Varying an antibody against pyridoxamine 5'-phosphate oxidase

An arginine on a short helix, with a lysine and a second arginine close by, marked the patch of Streptomyces pyridoxamine 5'-phosphate oxidase examined here. The binder was an antibody Fv. Every structure was predicted, and every binding outcome was inferred from those predictions without any measurement.

Target sequence: MSPDHPQLTAAARGFLALPRTATLTTLRPDGTPHVAPVRFTFDASTGLARVATRAGARKARNVSAGGPAARVALCQADGFRWITLEGRASVEGDPVRLKEAVRRYTARYGAAPPAPPDLAVIEIAVDRVLSLNV

Starting design: VH: EVQLVESGGGLVQPGGSLRLSCAASGFTSKVYITNWVRQAPGKGLEWVGQILQISNGSTTHYAESVKGRFTISRDDSKNSLYLQMNSLKTEDTAVYYCARLEFTPDRRLYWGQGTTVTVSS VL: DIVMTQTPLSLSVTPGQPASISCKSSQSLVDEEEDNQLNWVLQKPGQSPQRLIYEASNRDSGVPDRFSGSGSGTDFTLKISRVEAEDVGVYYCMQNLGPPTFGQGTKLEIK

Computed backbone of the complex, before any changes:
Amino acid sequence: MSPDHPQLTAAARGFLALPRTATLTTLRPDGTPHVAPVRFTFDASTGLARVATRAGARKARNVSAGGPAARVALCQADGFRWITLEGRASVEGDPVRLKEAVRRYTARYGAAPPAPPDLAVIEIAVDRVLSLNV
Amino acid sequence: EVQLVESGGGLVQPGGSLRLSCAASGFTSKVYITNWVRQAPGKGLEWVGQILQISNGSTTHYAESVKGRFTISRDDSKNSLYLQMNSLKTEDTAVYYCARLEFTPDRRLYWGQGTTVTVSS
Amino acid sequence: DIVMTQTPLSLSVTPGQPASISCKSSQSLVDEEEDNQLNWVLQKPGQSPQRLIYEASNRDSGVPDRFSGSGSGTDFTLKISRVEAEDVGVYYCMQNLGPPTFGQGTKLEIK
């Protein structure tokens, strides 16, 4: 019935619809941060953010090492306007999830993502939103 | 400790089929790739295909030379991966290795001992 | 396919002397995180392959420090500072940025 995730204003949804890069912050096993530029999609109806990546990439390995409690932060900024999406993340690789991630990526960015042999998707169940000027 | 063991090699006629097994034991990682790599007599290493294991799903990829003839599958109850080889050709004659890359921070890579496939009439 | 080219294909070395093996790829092996997806693998006579180096320069556990990897992009080098008798075998470079491919191999022999 009610969503189990934060609701966004129309302005926030509009900002996240722009095909911009974001930063993804993950934690290394030693607790230090790793930050990388990513492309992503956000599904406001489910609260799910998606990052297509190589399963062998550092950001993916950091999420996998953190297990079910792995938390990440995804920040899209444009000057003084920004949104940070925080949540629990997992690395997913089944064909259904990969196809959905590719479809959403293509819709947002106008081209399919790179498709390496170890293509995976980081799925983020967004449970906290921080923002300014959006 | 951790171990990979290939089996199922043997002599087969061209056009025949054979199923290789890769039995894994002692592994605890949840995200990994297992590659099949082969080596024809007196030749170098050649990648055959892979299976990426993530969560509840997996994806497979194959070298063009085997696509449509070879299939990688898994049986979690036996901790095993299989390479089903159909429509075998003499150029498929090789020692077949399974090699498992774990996506831990140190990216450990483990190899089995190999199993020999001979395709001849 | 990403083509991997090794030179030399054969190397005969006096024990204690250095050795160097070159590997070139047909396209850059740098991934989205600036890591080079290049590995060095050794196959000793009668044995299974074993990886020595991953991501161009990281030694695997248990690999002696006389082995070092370097390079970036399309040009990579494996160096052995002082060759020992146990180093005999065939050395392969392998990329895993795309579907994996191997170089032709470099056979190292003791002279």
């Amino acid at each position: 019935m009610s969503p189990d995730h934060p609701q966004l204003t129309a302005a926030a949804r509009g900002f996240l619809a722009l095909p911009r890069t974001a930063t993804l912050t993950t934690l290394r096993p030693d607790g230090t941060p790793h930050v990388a530029p990513v492309r992503f999609t956000f599904d406001a109806s489910t609260g799910l953010a998606r990052v297509a990546t190589r399963a062998g990439a550092r950001k993916a390995r950091n999420v996998s090492a953190g297990g079910p409690a792995a938390r990440v932060a995804l920040c899209q900024a444009d000057g003084f306007r920004w949104i940070t999406l925080e949540g629990r993340a997992s690395v997913e690789g089944d064909p259904v999830r990969l196809k959905e991630a590719v479809r959403r990526y293509t819709a947002r960015y106008g081209a399919a993502p790179p498709a390496p042999p170890d293509l995976a998707v980081i799925e983020i169940a967004v449970d906290r939103v921080l923002s300014l000027n959006v | 400790e951790v171990q990979l063991v290939e089996s199922g090699g043997g002599l087969v006629q061209p056009g025949g089929s054979l199923r290789l097994s890769c039995a894994a034991s002692g592994f605890t990682s949840k995200v990994y790739i297992t590659n099949w790599v082969r080596q024809a007599p007196g030749k170098g290493l050649e990648w055959v295909g892979q299976i990426l294991q993530i969560s509840n799903g997996s994806t497979t990829h194959y070298a063009e030379s085997v696509k449509g003839r070879f299939t990688i599958s898994r049986d979690d109850s036996k901790n095993s991966l299989y390479l089903q080889m159909n429509s075998l050709k003499t150029e498929d004659t090789a020692v077949y290795y399974c090699a498992r890359l774990e996506f831990t921070p140190d990216r450990r890579l483990y190899w089995g001992q190999g199993t020999t496939v001979t395709v001849s009439s | 396919d990403i083509v991997m080219t090794q030179t030399p294909l054969s190397l005969s070395v006096t024990p204690g002397q250095p050795a160097s093996i070159s590997c070139k790829s047909s396209q850059s092996l740098v991934d989205e995180e600036e890591d080079n997806q290049l590995n060095w693998v050794l196959q000793k006579p009668g044995q299974s392959p074993q990886r020595l180096i991953y991501e161009a320069s990281n030694r695997d556990s248990g690999v002696p420090d006389r082995f070092s990897g370097s390079g970036s992009g399309t040009d990579f080098t494996l160096k052995i500072s002082r060759v020992e008798a146990e180093d005999v075998g065939v050395y392969y470079c392998m990329q895993n940025l795309g579907p994996p491919t191997f170089g032709q191999g470099t056979k190292l022999e003791i002279k």

Residues are numbered sequentially along each chain, without an antibody numbering scheme. Antibody residues are labelled VH or VL, and all others belong to the target. Each design was compared with its parent sequence, the best one up to that point.

With aspartate in place of VL Glu33, predicted affinity increased. The starting design could not be placed reliably on the target, whereas VL Asp33, in CDR-L1, lay against Arg58 and hydrogen-bonded to its backbone. The charge was the same, so the shorter side chain probably positioned the carboxylate better. This became the parent sequence.

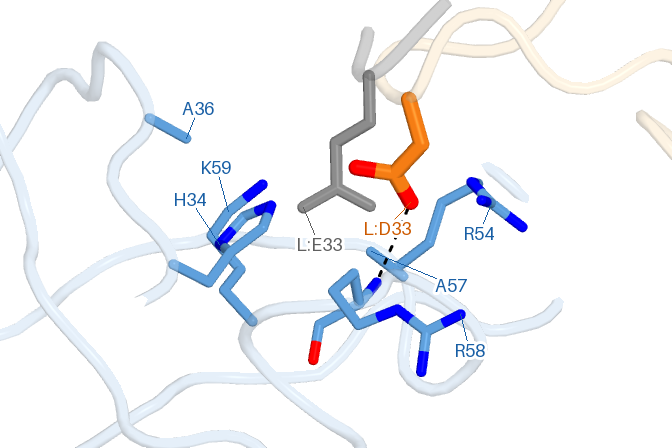
Aspartate in place of VL Glu33 near target Arg58 and Lys59, with the old side chain gray, the new one orange and target residues blue. Dashes in these pictures mark polar contacts in a single prediction; the text counts only contacts that most of the models share.

For tryptophan in place of VH Arg107, binding was expected to be far stronger than the parent's. The CDR-H3 arginine had pressed its positive charge against Arg61. Tryptophan kept that contact and also touched Gly56, plausibly trading repulsion for the attraction between an aromatic ring and a cation. The replacement was kept.

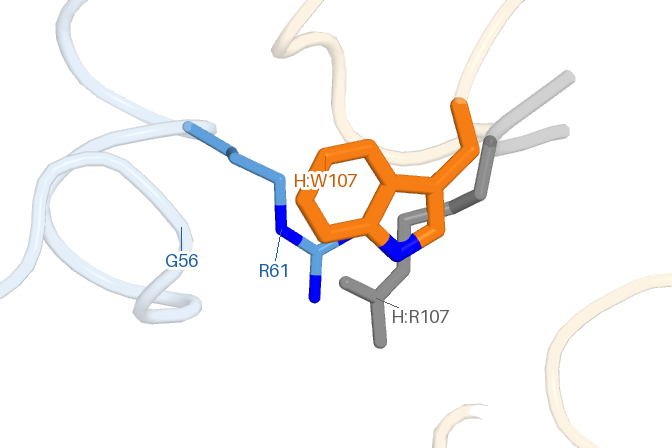
Tryptophan in place of VH Arg107, with target Gly56 and Arg61.

When serine in place of VH Gly57, leucine in place of VH Phe103 and tyrosine in place of VH Trp107 were modelled together, the complex was stabilized. In CDR-H2, glycine had only grazed Gly93 and Asp94, while serine hydrogen-bonded to the Asp94 backbone. In CDR-H3, leucine covered Ala55 and Gly56 as phenylalanine had, and tyrosine held Arg61 but left Gly56. No single replacement could be credited, and all three were carried forward.

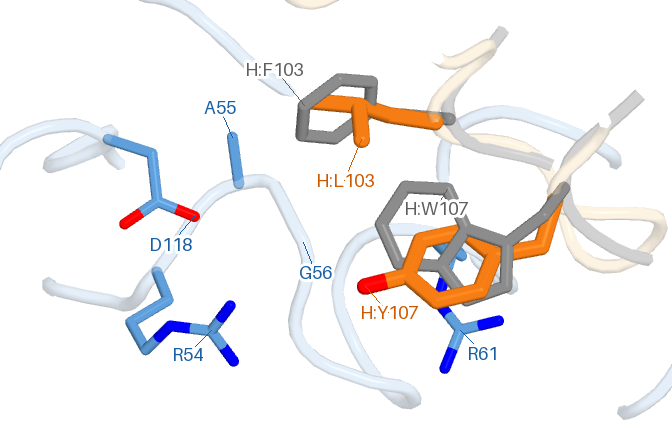
Leucine in place of VH Phe103 and tyrosine in place of VH Trp107, with target Ala55, Gly56 and Arg61.

The design with tyrosine in place of VH Ile54 was a weaker predicted binder than its parent. This CDR-H2 isoleucine had rested along Val91, Glu92 and Gly93. Tyrosine gave up Val91, reached Ala120 and hydrogen-bonded to the Leu119 backbone. The new bond apparently did not make up for a poorer fit, so isoleucine stayed.

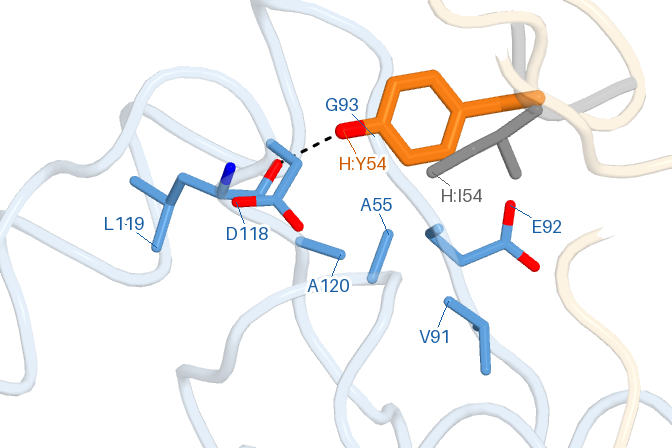
Tyrosine in place of VH Ile54, with target Val91, Glu92, Leu119 and Ala120.

All told, isoleucine in place of VH Gln50, tyrosine in place of VH Leu103 and isoleucine in place of VL Asp33 gave far weaker predicted binding. The VH replacements added packing against Pro117 and a hydrogen bond to Asp118, respectively. In the parent, however, VL Asp33 had bonded to the backbones of Arg58 and Lys59 and formed a salt bridge with Lys59. Isoleucine could do neither and sat against Ala36 and Pro37. That loss was the likeliest cause, and the design was dropped.

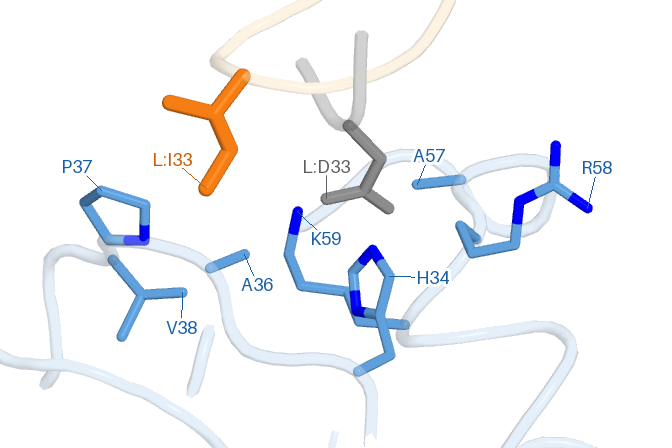
Isoleucine in place of VL Asp33, with target Ala36, Pro37, Arg58 and Lys59.

With isoleucine in place of VH Leu103 and tyrosine in place of VL Asp31, predicted engagement of the target waned sharply. Isoleucine exchanged leucine's contact with Ala55 for one with Arg61. In CDR-L1, tyrosine replaced a salt bridge to Arg54 with packing and a backbone hydrogen bond. Either the altered shape or the missing charge could have been responsible, and neither replacement was kept.

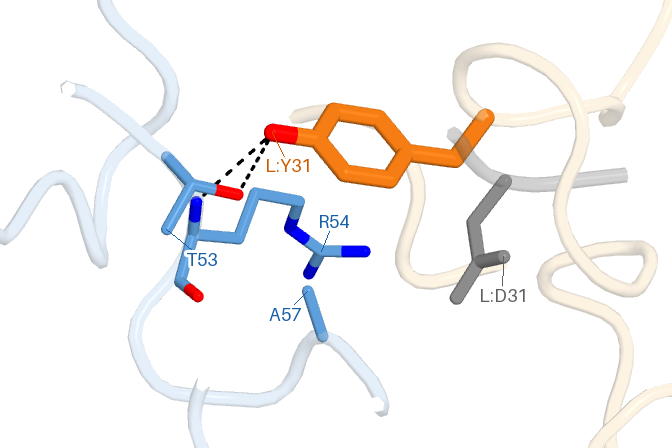
Tyrosine in place of VL Asp31, with target Thr53, Arg54 and Ala57.

With asparagine in place of VH Ser55, predicted affinity was roughly maintained. The CDR-H2 serine had made no lasting contact, and asparagine only brushed Val91. VH Ser57 lost its hydrogen bond to Asp94 without evident cost, and the parent sequence stood.

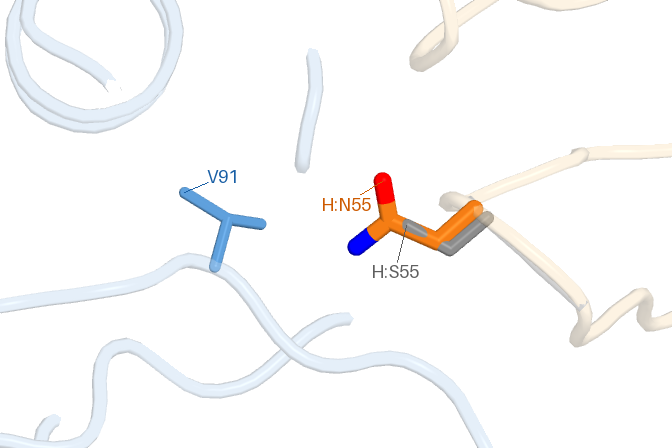
Asparagine in place of VH Ser55, with target Val91.

For tyrosine in place of VH Pro105, phenylalanine in place of VH Tyr107 and isoleucine in place of VL Glu32, expected binding was far weaker. The CDR-H3 proline had nestled among Pro29, Arg61 and Ala65, but tyrosine touched only Pro29. Phenylalanine preserved the contact with Arg61. Isoleucine lost the CDR-L1 glutamate's hydrogen bond to Thr53 and salt bridge with Lys59. With two loops disturbed, the cause could not be isolated, and the design was set aside.

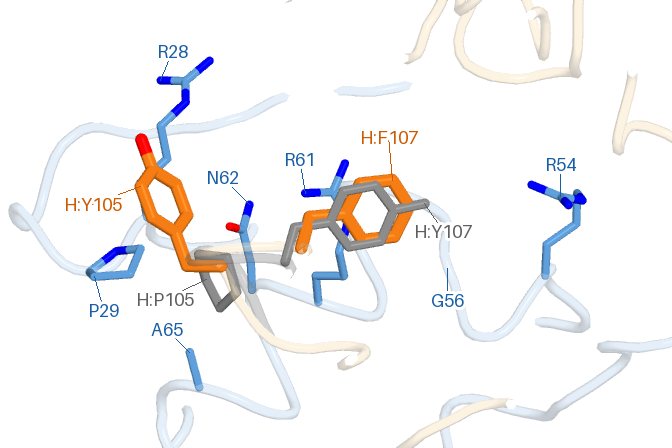
Tyrosine in place of VH Pro105 and phenylalanine in place of VH Tyr107, with target Pro29, Arg61 and Ala65.

Modelling threonine in place of VH Ser57, valine in place of VH Thr104 and arginine in place of VL Glu32 left the complex about as stable as before. Threonine touched Asp94 without serine's hydrogen bond. Arginine abandoned Thr53 and Lys59 for Pro114, near the like charge of Arg39. Valine packed against Ser64 and Ala65, whereas its predecessor had only skimmed Arg61, so gains may have offset losses. The parent was retained.

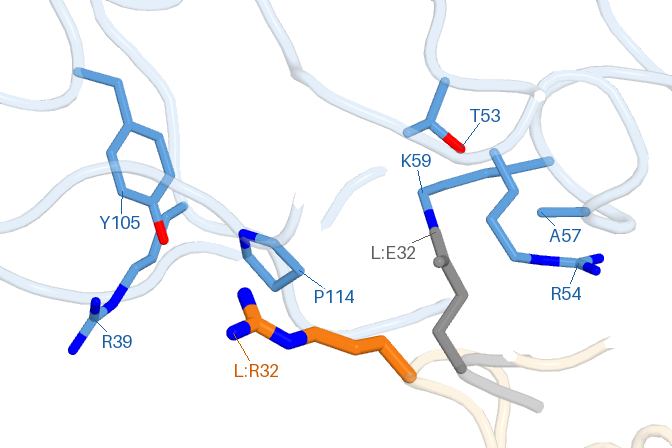
Arginine in place of VL Glu32, with target Arg39, Thr53, Lys59 and Pro114.

The design with tyrosine in place of VL Leu97 was much like its parent in predicted binding. The CDR-L3 leucine had leaned on Arg54, which tyrosine scarcely reached. That packing seemed to matter little, and leucine remained.

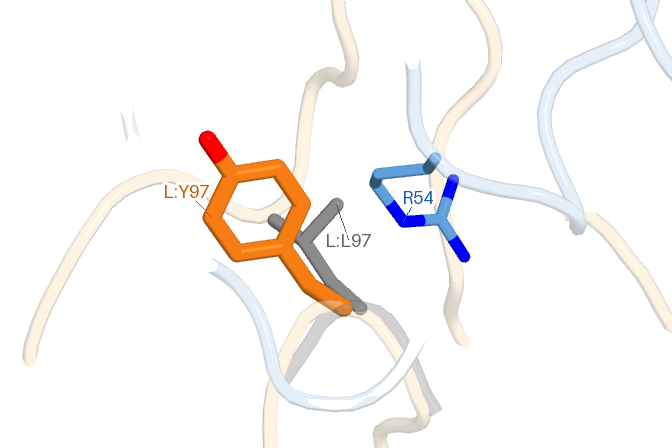
Tyrosine in place of VL Leu97, with target Arg54.

Overall, the design with lysine in place of VH Leu103 was predicted to bind far more weakly. Lysine left Ala55 and Gly56 for Arg61, and VH Ser57 lost its hold on Asp94. Uncovering a small nonpolar surface while bringing positive charge to an arginine probably explained the drop. The replacement was discarded.

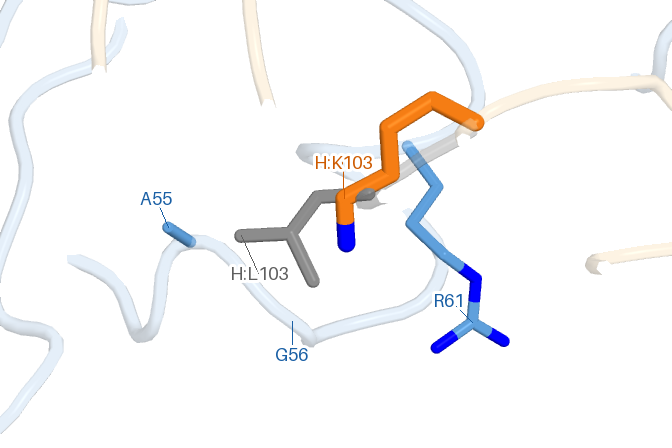
Lysine in place of VH Leu103, with target Ala55, Gly56 and Arg61.

With isoleucine in place of VH Leu103 and lysine in place of VL Glu55, modelled engagement fell steeply. Isoleucine again shifted from Ala55 to Arg61. The CDR-L2 glutamate had formed salt bridges with Arg58 and Arg61, whereas lysine set a like charge beside Arg61. VL Asp31 also lost its bridge to Arg54. Charge reversal was a plausible cause, though isoleucine may have contributed, and neither was kept.

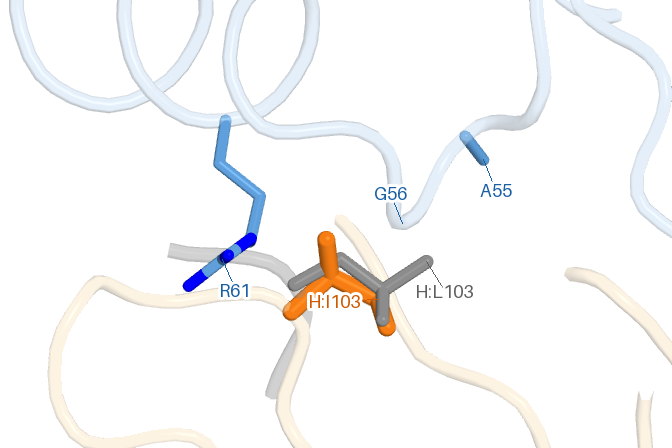
Isoleucine in place of VH Leu103, with target Ala55, Gly56 and Arg61.

With asparagine in place of VH Ser57 and isoleucine in place of VH Tyr107, predicted affinity decreased. Asparagine touched Gly93 and Asp94 without serine's hydrogen bond, and isoleucine still met Arg61. Because that bond had been lost harmlessly before, the missing aromatic ring seemed the likelier cause. The parent sequence was unchanged.

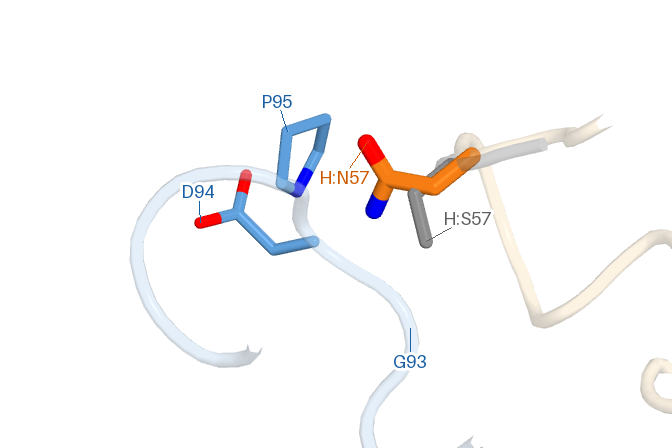
Asparagine in place of VH Ser57, with target Gly93, Asp94 and Pro95.

For asparagine in place of VH Ser55 and leucine in place of VL Pro99, binding was expected to be stronger than the parent's. Asparagine made only glancing contact with Val91 and Glu92 and had been neutral alone, which pointed to the CDR-L3 leucine or to the combination. Proline and leucine both rested on Pro117, so the contacts did not explain the gain. Both replacements were carried forward.

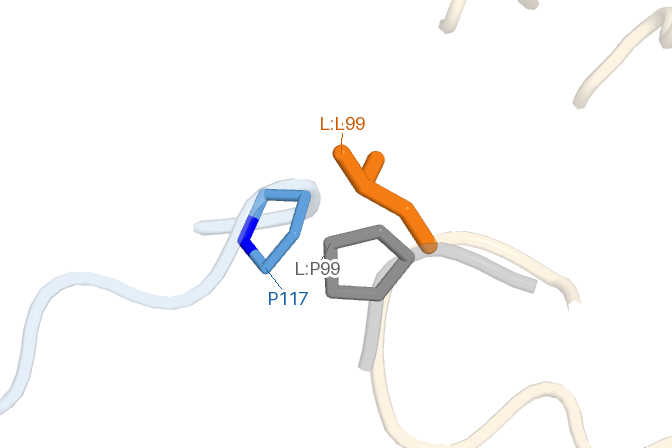
Leucine in place of VL Pro99, with target Pro117.

When serine in place of VL Asn36 was modelled, the complex was essentially unaffected. Neither residue at this CDR-L1 position made a consistent contact with the target, and asparagine stayed.

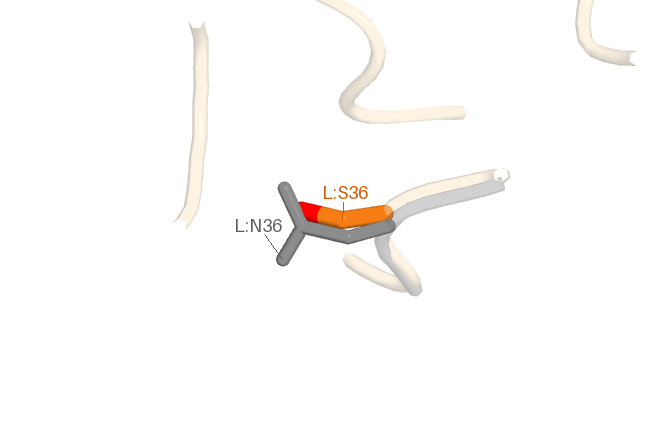
Serine in place of VL Asn36, with no target residue close enough to be drawn.

The design with histidine in place of VH Pro105, glycine in place of VL Asp35 and arginine in place of VL Glu55 was a far weaker predicted binder. Histidine kept Pro29 but lost Arg61 and Ala65. Glycine removed a CDR-L1 salt bridge to Arg58, and arginine replaced the bridges to Arg58 and Arg61 with a like charge near Arg61. Any of these could have loosened the hold on the helix, and none was kept.

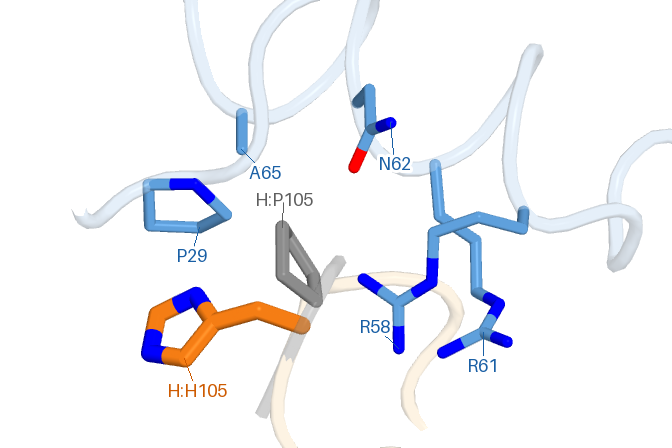
Histidine in place of VH Pro105, with target Pro29, Arg61 and Ala65.

The best design overall carried VH Asn55, VH Ser57, VH Leu103, VH Tyr107, VL Asp33 and VL Leu99. Its interface was modelled with confidence, and it was predicted to bind far more strongly than the starting design.

Final design: VH: EVQLVESGGGLVQPGGSLRLSCAASGFTSKVYITNWVRQAPGKGLEWVGQILQINNSSTTHYAESVKGRFTISRDDSKNSLYLQMNSLKTEDTAVYYCARLELTPDYRLYWGQGTTVTVSS VL: DIVMTQTPLSLSVTPGQPASISCKSSQSLVDEDEDNQLNWVLQKPGQSPQRLIYEASNRDSGVPDRFSGSGSGTDFTLKISRVEAEDVGVYYCMQNLGLPTFGQGTKLEIK

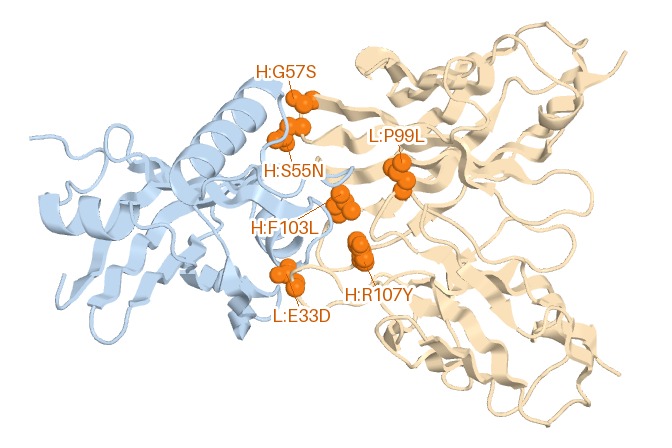
The whole final complex, with the target pale blue, the binder pale orange and side chains that differ from the start as orange spheres.

The predictions favored acidic VL residues facing the target's basic patch. VL Asp33 had the most direct support, as a short carboxylate against the Arg58 and Lys59 backbones. VL Asp31 paired with Arg54, VL Asp35 with Arg58, and VL Glu55 with Arg58 and Arg61, although these were only replaced alongside other residues. VL Glu32 appeared more negotiable.

Around those charges, the models preferred uncharged side chains that fitted closely: an aromatic ring at VH 107 against Arg61, leucine at VH 103 over Ala55 and Gly56, and isoleucine at VH 54 along Val91 to Gly93. Less directly, they supported proline at VH 105 against the helix and leucine at VL 99 on Pro117. They argued against a bulky ring at VH 54, against stripping the acids that held Arg54 and Arg58, and above all against positive charge near Arg61.